Sequence edits in an antibody Fv designed against an HxlR family transcriptional regulator

Target, an HxlR family transcriptional regulator from Pseudomonadota: MEPGSIDTDWREDCAPRRTMEIFATKWTSMILHTLHAQHGGAARNGVLLRSLPGISKKMLVQTLREMEDSGLIDRHVESTVPPAVEYSLTPLGRRFVDLVETVYAWGRANADALDQLQARATSRRNR

Starting Fv, with heavy (HC) and light (LC) chains each numbered sequentially: VH: EVQLVESGGGLVQPGGSLRLSCAASGFKISKEFIHWVRQAPGKGLEWLGEIVLDMLIFDYADSVKGRFTISADTSKNTAYLQMNSLRAEDTAVYYCARDSDETNSSELAYWGQGTLVTVSS VL: DIQMTQSPSSLSASVGDRVTITCRASQDIYKHLAWYQQKPGKAPKLLIYSSDKLQSGVPSRFSGSGSGTDFTLTISSLQPEDFATYYCQQYYSEPSTFGQGTKVEIK

This is the structural model for those sequences.
């Protein structure tokens, strides 16, 4: 894609499409946000679990493994007794936090539209 | 293919100790949630705790916390339940179990056959 | 801790009957609920997971439903081999907990 132009040909594997993949599950973006906003960029498994209502422990573990594999977070073993695993944002992870914060800001500015979507979805399920 | 085999049960006096083993095959024990569950004679099921070794997760039910310790040895692909300060109410069949392959759920799809622990004078 | 209350504690039914067992959680567990069958001398066998999903190899006469705090296991047409004790389990929050069990006896 040339600089300054809009690509009108949609591709399966393009930078905009790959960027949107971090929202493929809600937990990746929520973990990035939670690490940044609540924990100064780092937290233990247990802290994250308590910060994310509705997530199962298995889902958290799997998501953290995927995020580590993707280079969004780093894993560290603390020398406490008992030892514990802590996760921290990488430089790449912090760049993605900026993206997540942009999406959240848009969501706040467009709450009325989002409320309409939810109301419509609820009405369709109840029929 | 996925198998769990418990061993190490037997008769032990109150205050004594016993170590149970859970030998796993068909998967790597270090990456899975391994659970211990017991069932007293004629009673229901009681979850005791879990381990996810590569995440250093060790969780215990209040009834056994401080007395029981879950560990694992990756070279033997085996989990252990170390039981100390045993009491008569610890008499039960002890199972190890693994959760399912499903990403979003933690139901116990794979169970060992169980090993009996009897705590009596 | 999340308490799981099963009812009834036991029931007797005839072959062919529709059997319903309920399980109530002391707080919202979403759909993180499993059902197990246990026969004497055997390990529990998973029947239903995620409240309503049938485990592979389990007969279709077994079904589950519910979300939040109220859950149901149904056997649409009871068979002689269904004599067993049934347990629900929540796996939403530690400690994971089981219901007290429901013994199903065939008349």
């Amino acid at each position: 894609m040339e600089p300054g132009s809009i690509d009108t040909d949609w591709r399966e594997d393009c930078a905009p499409r790959r960027t949107m993949e971090i929202f493929a599950t809600k937990w990746t973006s929520m973990i990035l946000h939670t690490l940044h906003a609540q924990h100064g960029g780092a937290a233990r498994n247990g802290v994250l679990l308590r910060s994310l209502p509705g997530i199962s422990k298995k889902m958290l573990v799997q998501t953290l493994r995927e995020m580590e594999d993707s280079g969004l977070i780093d894993r560290h073993v603390e020398s406490t007794v008992p030892p514990a695993v802590e996760y921290s944002l990488t430089p790449l992870g912090r760049r993605f936090v900026d993206l997540v914060e942009t999406v959240y800001a848009w969501g706040r500015a467009n709450a009325d539209a989002l409320d309409q979507l939810q109301a419509r979805a609820t009405s369709r399920r109840n029929r | 293919e996925v198998q769990l085999v418990e061993s190490g049960g037997g008769l032990v006096q109150p205050g004594g100790s016993l170590r149970l083993s859970c030998a796993a095959s068909g998967f790597k024990i270090s990456k899975e949630f391994i659970h211990w569950v017991r069932q007293a004679p004629g009673k229901g099921l009681e979850w005791l705790g879990e381990i996810v070794l590569d995440m250093l997760i060790f969780d215990y039910a209040d009834s056994v916390k401080g007395r029981f310790t879950i560990s694992a040895d990756t070279s033997k692909n085996t989990a252990y339940l170390q039981m100390n300060s045993l009491r008569a109410e610890d008499t039960a069949v002890y199972y190890c179990a693994r959760d399912s392959d499903e990403t979003n759920s933690s139901e116990l799809a794979y169970w060992g056959q169980g090993t009996l622990v009897t705590v009596s004078s | 801790d999340i308490q799981m209350t099963q009812s009834p504690s036991s029931l007797s039914a005839s072959v062919g009957d529709r059997v319903t067992i309920t399980c109530r959680a002391s707080q919202d567990i979403y759909k993180h609920l499993a059902w197990y069958q246990q026969k004497p001398g055997k390990a529990p066998k998973l029947l239903i997971y995620s409240s309503d999903k049938l485990q592979s190899g389990v007969p279709s006469r077994f079904s589950g439903s519910g979300s939040g705090t109220d859950f149901t296991l149904t056997i649409s047409s009871l068979q002689p081999e269904d004599f067993a004790t049934y347990y629900c389990q929540q796996y939403y929050s530690e400690p994971s907990t089981f219901g007290q069990g429901t013994k199903v006896e065939i008349k």

All structures and effects on binding described here come from computation, not from experiment.

(1) HC S105Y is predicted to be neutral. HC Ser105, in CDR-H3, makes a backbone hydrogen bond with target Lys58, which tyrosine keeps while packing against target Ser56. Nearby, HC Thr103 and Asn104 gain backbone bonds to the target and HC Glu102 loses its own. The loop appears to redistribute its contacts without net benefit, and the starting design remains the baseline.

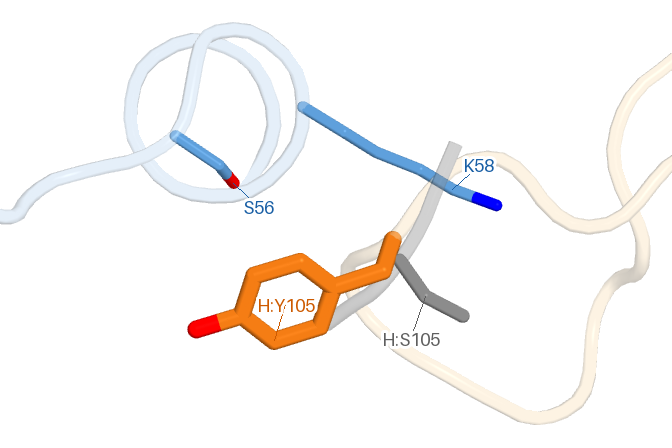
HC S105Y with target Ser56 and Lys58, showing the old side chain in gray, the new one in orange and target residues in blue. Only one of the repeated predictions is pictured each time, with dashes for its possible hydrogen bonds; the discussion ignores those that don't recur across predictions.

(2) With LC E94D, predicted binding is essentially unchanged. Glutamate and aspartate at this CDR-L3 position both form a salt bridge with target Lys57, suggesting that the charge matters more than the length of the side chain. LC Glu94 stays.

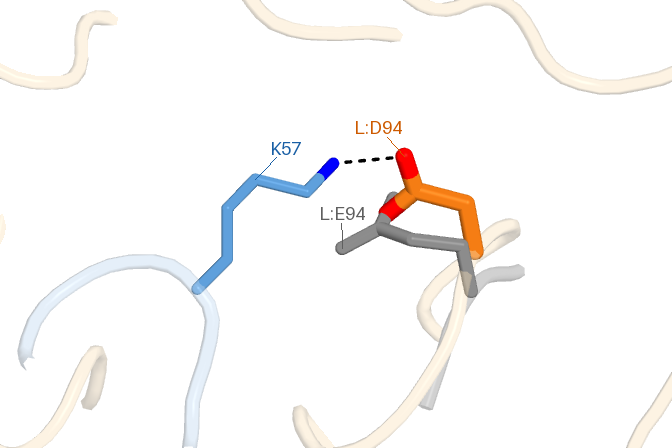
LC E94D with target Lys57.

(3) HC F33G + M55V is predicted to be strongly deleterious. In the baseline, HC Phe33 (CDR-H1) lies against target Lys57, Lys58 and Val61, while HC Met55 (CDR-H2) contacts target Val61 and Tyr87 and has a backbone hydrogen bond with Asn45. The variant cannot be placed reliably on the target, so its contacts are unknown. Lost packing is a plausible cause, though the two edits cannot be separated. Both are discarded.

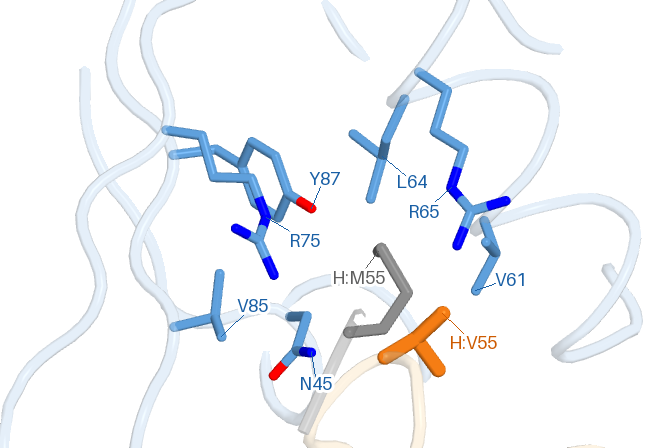
HC M55V with surrounding target residues, including Asn45, Val61 and Tyr87.

(4) HC L56M + LC E94K is computed to be highly unfavorable. HC Leu56 (CDR-H2) originally rests on target Val77, Pro83 and Val85, and LC Glu94 pairs with target Lys57. No dependable binding geometry emerges after the edits. Methionine preserves hydrophobic character, whereas lysine sets a positive charge opposite Lys57, making the charge reversal the likelier cause. Neither edit is kept.

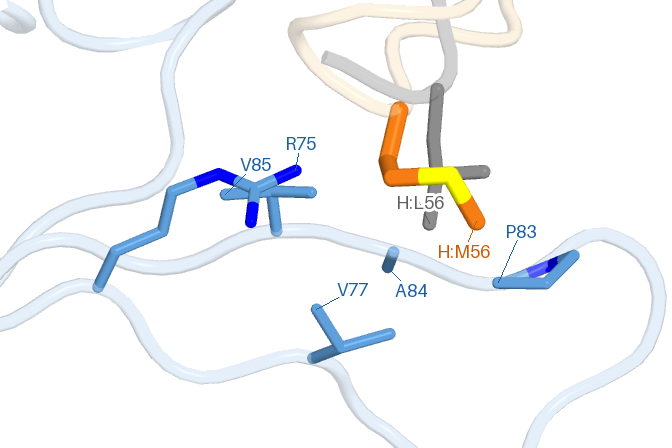
HC L56M with target Arg75, Val77, Pro83, Ala84 and Val85.

(5) For HC N104D, the predicted effect is positive. This CDR-H3 residue packs against target Met59 both before and after the edit, so the contacts do not explain the gain. An added negative charge may complement the basic surface around target Lys57 and Lys58, although the aspartate forms no salt bridge. The variant becomes the baseline.

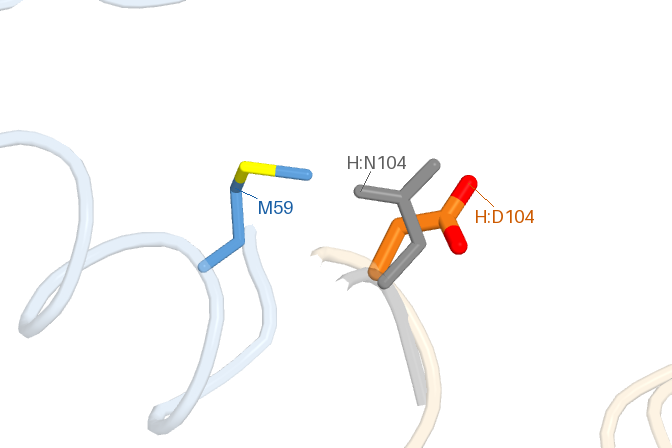
HC N104D with target Met59.

(6) HC M55E + LC Y92D is predicted to stabilize the complex. HC Met55 contacts target Val61, Leu64 and Tyr87. Glutamate gives up Leu64 but retains the rest, including the backbone bond to Asn45, and adds side-chain hydrogen bonds to target Asn45 and Tyr87. Meanwhile, HC Asp54 loses its salt bridge with target Arg65, and HC Ile57 leaves target Lys57. LC position 92 (CDR-L3) has no persistent target contact in either form. The new polar bonds may contribute, but neither edit is tested alone. Both enter the baseline.

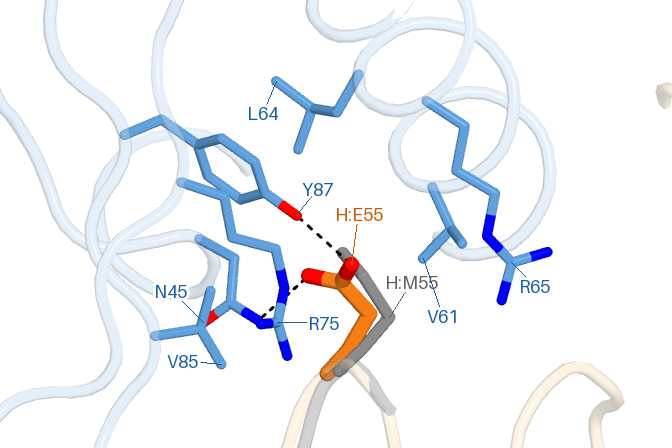
HC M55E with target Asn45, Val61, Leu64, Arg65, Tyr87 and neighboring residues.

(7) HC L56M + D99E leaves predicted binding about the same. Methionine keeps the contacts of HC Leu56 with target Pro83 and Val85 but not with Ala84. HC Asp99 (CDR-H3), salt-bridged to target Lys58 in the starting design, only grazes it in this baseline; the longer glutamate restores packing and the bridge. The effects may be small or may cancel, and neither edit is adopted. The apparent tolerance of methionine adds to the suspicion on LC E94K in variant 4.

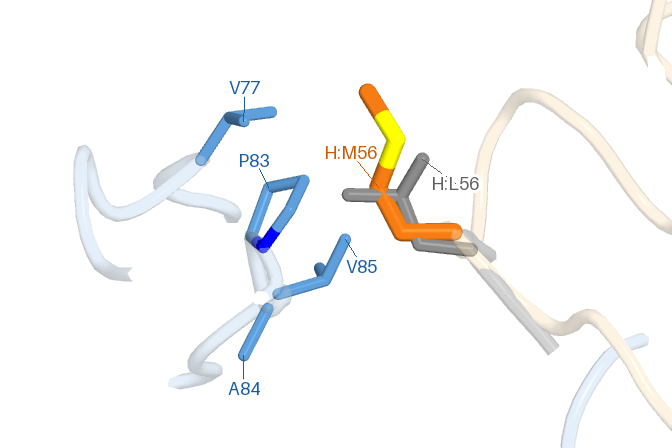
HC L56M with target Val77, Pro83, Ala84 and Val85.

(8) With HC D54G + D99E, predicted binding is sharply reduced. HC Glu99 again pairs with target Lys58, but glycine at HC position 54 (CDR-H2) loses the backbone hydrogen bond that aspartate made with target Arg75. The adjacent HC Glu55 also loses its side-chain bonds to target Asn45 and Tyr87 and its packing on Tyr87. Since D99E appears tolerated in variant 7, glycine is the more probable cause, perhaps by loosening the loop. The baseline stands.

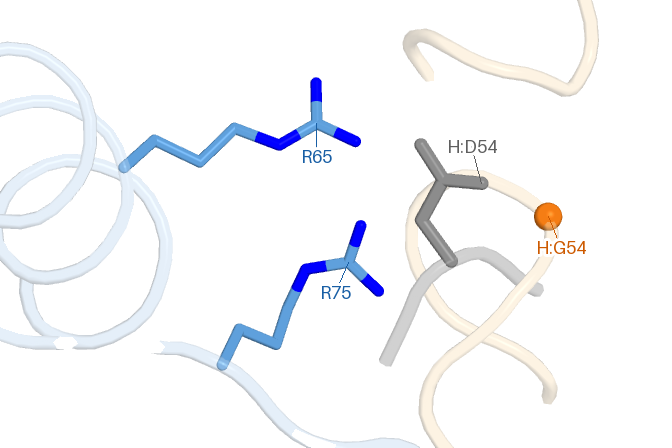
HC D54G with target Arg65 and Arg75.

(9) HC L108I has a negligible predicted effect. Neither isomer at this CDR-H3 position stays in contact with the target, consistent with a conservative change outside the interface. Leucine is retained.

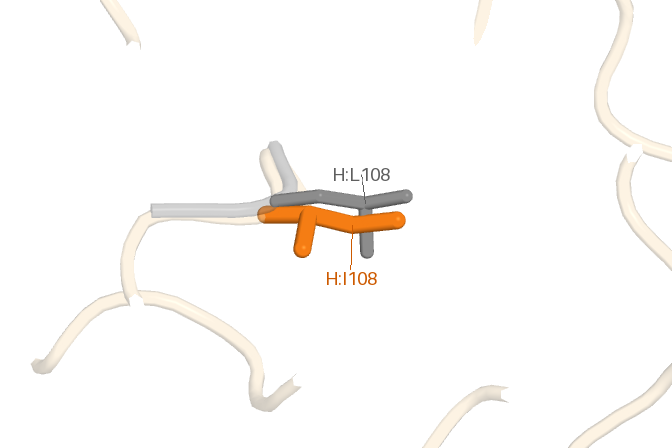
HC L108I, with no target residue near enough to be drawn.

(10) HC S106L is computed to be neutral. Leucine packs against target Lys58, which this CDR-H3 serine only brushes, and HC Thr103 and Asp104 gain backbone bonds to target Lys58 and Ser56, respectively. HC Glu55 trades its side-chain interactions with target Asn45 and Tyr87 for a salt bridge with Arg65. The rearrangement yields no evident advantage and is not carried forward.

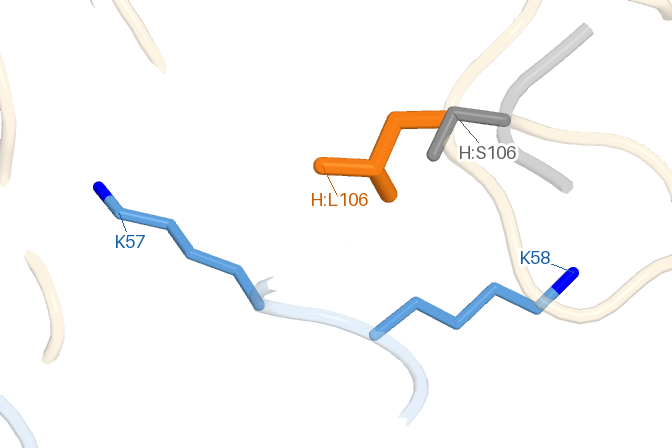
HC S106L with target Lys57 and Lys58.

(11) Predicted binding is unchanged by LC S51A. This CDR-L2 position makes no lasting contact with the target as serine or alanine, so the hydroxyl probably contributes little to the interface. The baseline keeps serine.

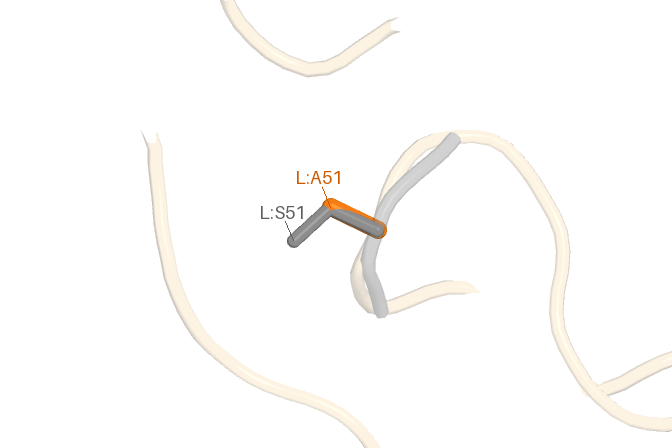
LC S51A, with no target residue within drawing range.

(12) HC T103E is predicted to be neutral. HC Thr103, in CDR-H3, lies against target Met59 and Gln62. Glutamate keeps only the Gln62 contact and approaches the like-charged target Glu66, which may offset any attraction to the basic residues nearby. The edit is set aside.

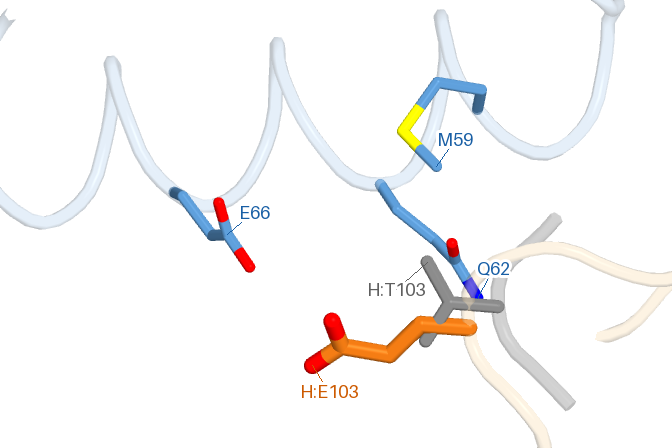
HC T103E with target Met59, Gln62 and Glu66.

(13) HC T103D likewise makes little predicted difference. Aspartate barely reaches target Met59 and Gln62, yet giving up the threonine packing carries no clear cost. This side chain therefore seems to contribute little, and threonine remains.

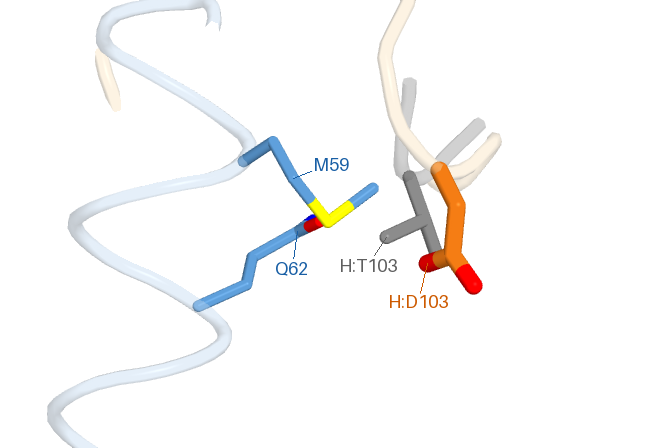
HC T103D with target Met59 and Gln62.

(14) HC D99L + LC S93G is predicted to be beneficial. Leucine packs against target Lys58 where aspartate made only marginal contact, plausibly by covering the hydrocarbon portion of the lysine. LC position 93 (CDR-L3) has no sustained target contact before or after, although glycine could alter the loop beside LC Glu94. HC Glu55 again exchanges its side-chain interactions with target Asn45 and Tyr87 for a salt bridge with Arg65. The gain cannot be assigned to either edit, and the pair joins the baseline.

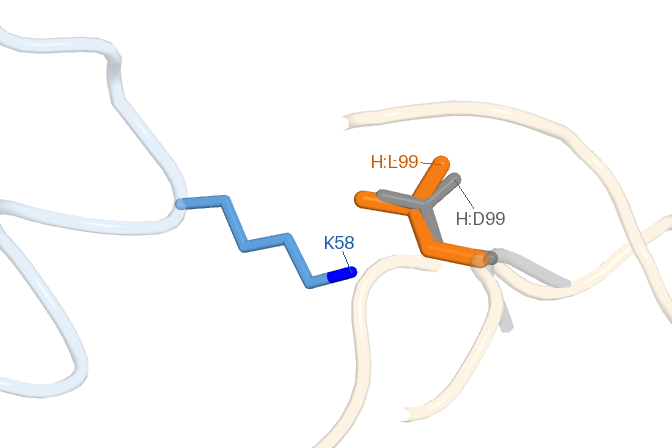
HC D99L with target Lys58.

(15) For HC V52N + T103Y, the predicted effect is minimal. HC position 52 (CDR-H2) stays peripheral, skimming target Arg65 as valine and Val61 as asparagine. Tyrosine packs on target Met59 as threonine does. HC Glu55 returns from Arg65 to hydrogen bonding with target Asn45 and Tyr87, while HC Lys31 comes close to the like-charged Arg65. With no net gain, the baseline is unaltered.

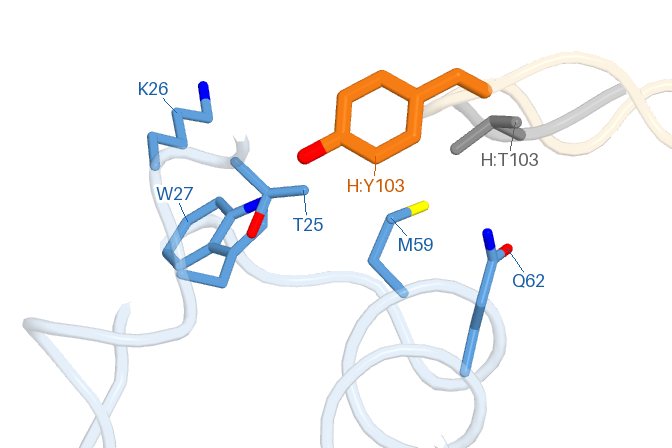
HC T103Y with target Thr25, Lys26, Trp27, Met59 and Gln62.

(16) HC L56G is predicted to destabilize the complex. Leucine covers target Pro83, Ala84 and Val85, whereas glycine scarcely touches Pro83 and Val85. HC Phe58 gains contact with target Pro82 and HC Glu55 bonds to Tyr87, apparently without making up the loss. Together with variant 7, this suggests that the patch needs a sizable hydrophobic side chain. Leucine is kept.

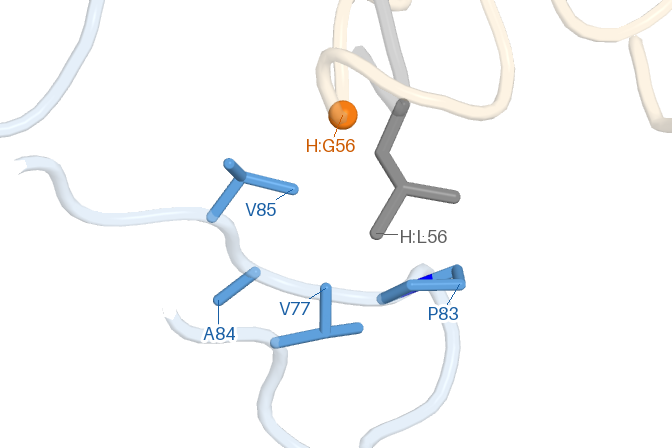
HC L56G with target Val77, Pro83, Ala84 and Val85.

The best design is variant 14, which carries HC M55E + D99L + N104D and LC Y92D + S93G. Its predicted binding is greatly improved over the starting design, and its modelled interface is of moderate confidence.

Final Fv: VH: EVQLVESGGGLVQPGGSLRLSCAASGFKISKEFIHWVRQAPGKGLEWLGEIVLDELIFDYADSVKGRFTISADTSKNTAYLQMNSLRAEDTAVYYCARLSDETDSSELAYWGQGTLVTVSS VL: DIQMTQSPSSLSASVGDRVTITCRASQDIYKHLAWYQQKPGKAPKLLIYSSDKLQSGVPSRFSGSGSGTDFTLTISSLQPEDFATYYCQQYDGEPSTFGQGTKVEIK

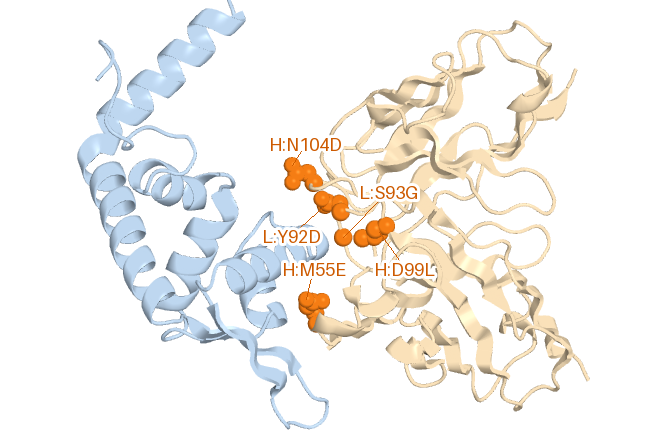
The final complex, with the target in pale blue, the Fv in pale orange and side chains that differ from the start as orange spheres.

The predictions favor a binder organized around target Lys57 and Lys58. Lys57 is met by acidic side chains at HC Glu50, HC Asp59 and LC position 94, where glutamate or aspartate serves. Lys58 takes backbone hydrogen bonds from HC Ser100, Glu102 and Ser105, and packing from HC Leu99 and the aromatic HC Phe33, which also covers target Lys57 and Val61. Aspartate is preferred to asparagine at HC position 104.

In CDR-H2, the models favor keeping HC Asp54, with its backbone bond to target Arg75, and a large hydrophobic residue at HC position 56 against target Pro83 and Val85. Glutamate at HC position 55, introduced together with LC Y92D, can engage either target Arg65 or Asn45 and Tyr87. The predictions argue against glycine at HC position 56 and, on the evidence of paired edits only, against glycine at HC position 54, shrinking HC positions 33 and 55 together, and a positive charge at LC position 94. HC position 103 tolerates varied side chains, and extra bulk at HC positions 105 and 106 adds contacts without improving predicted binding.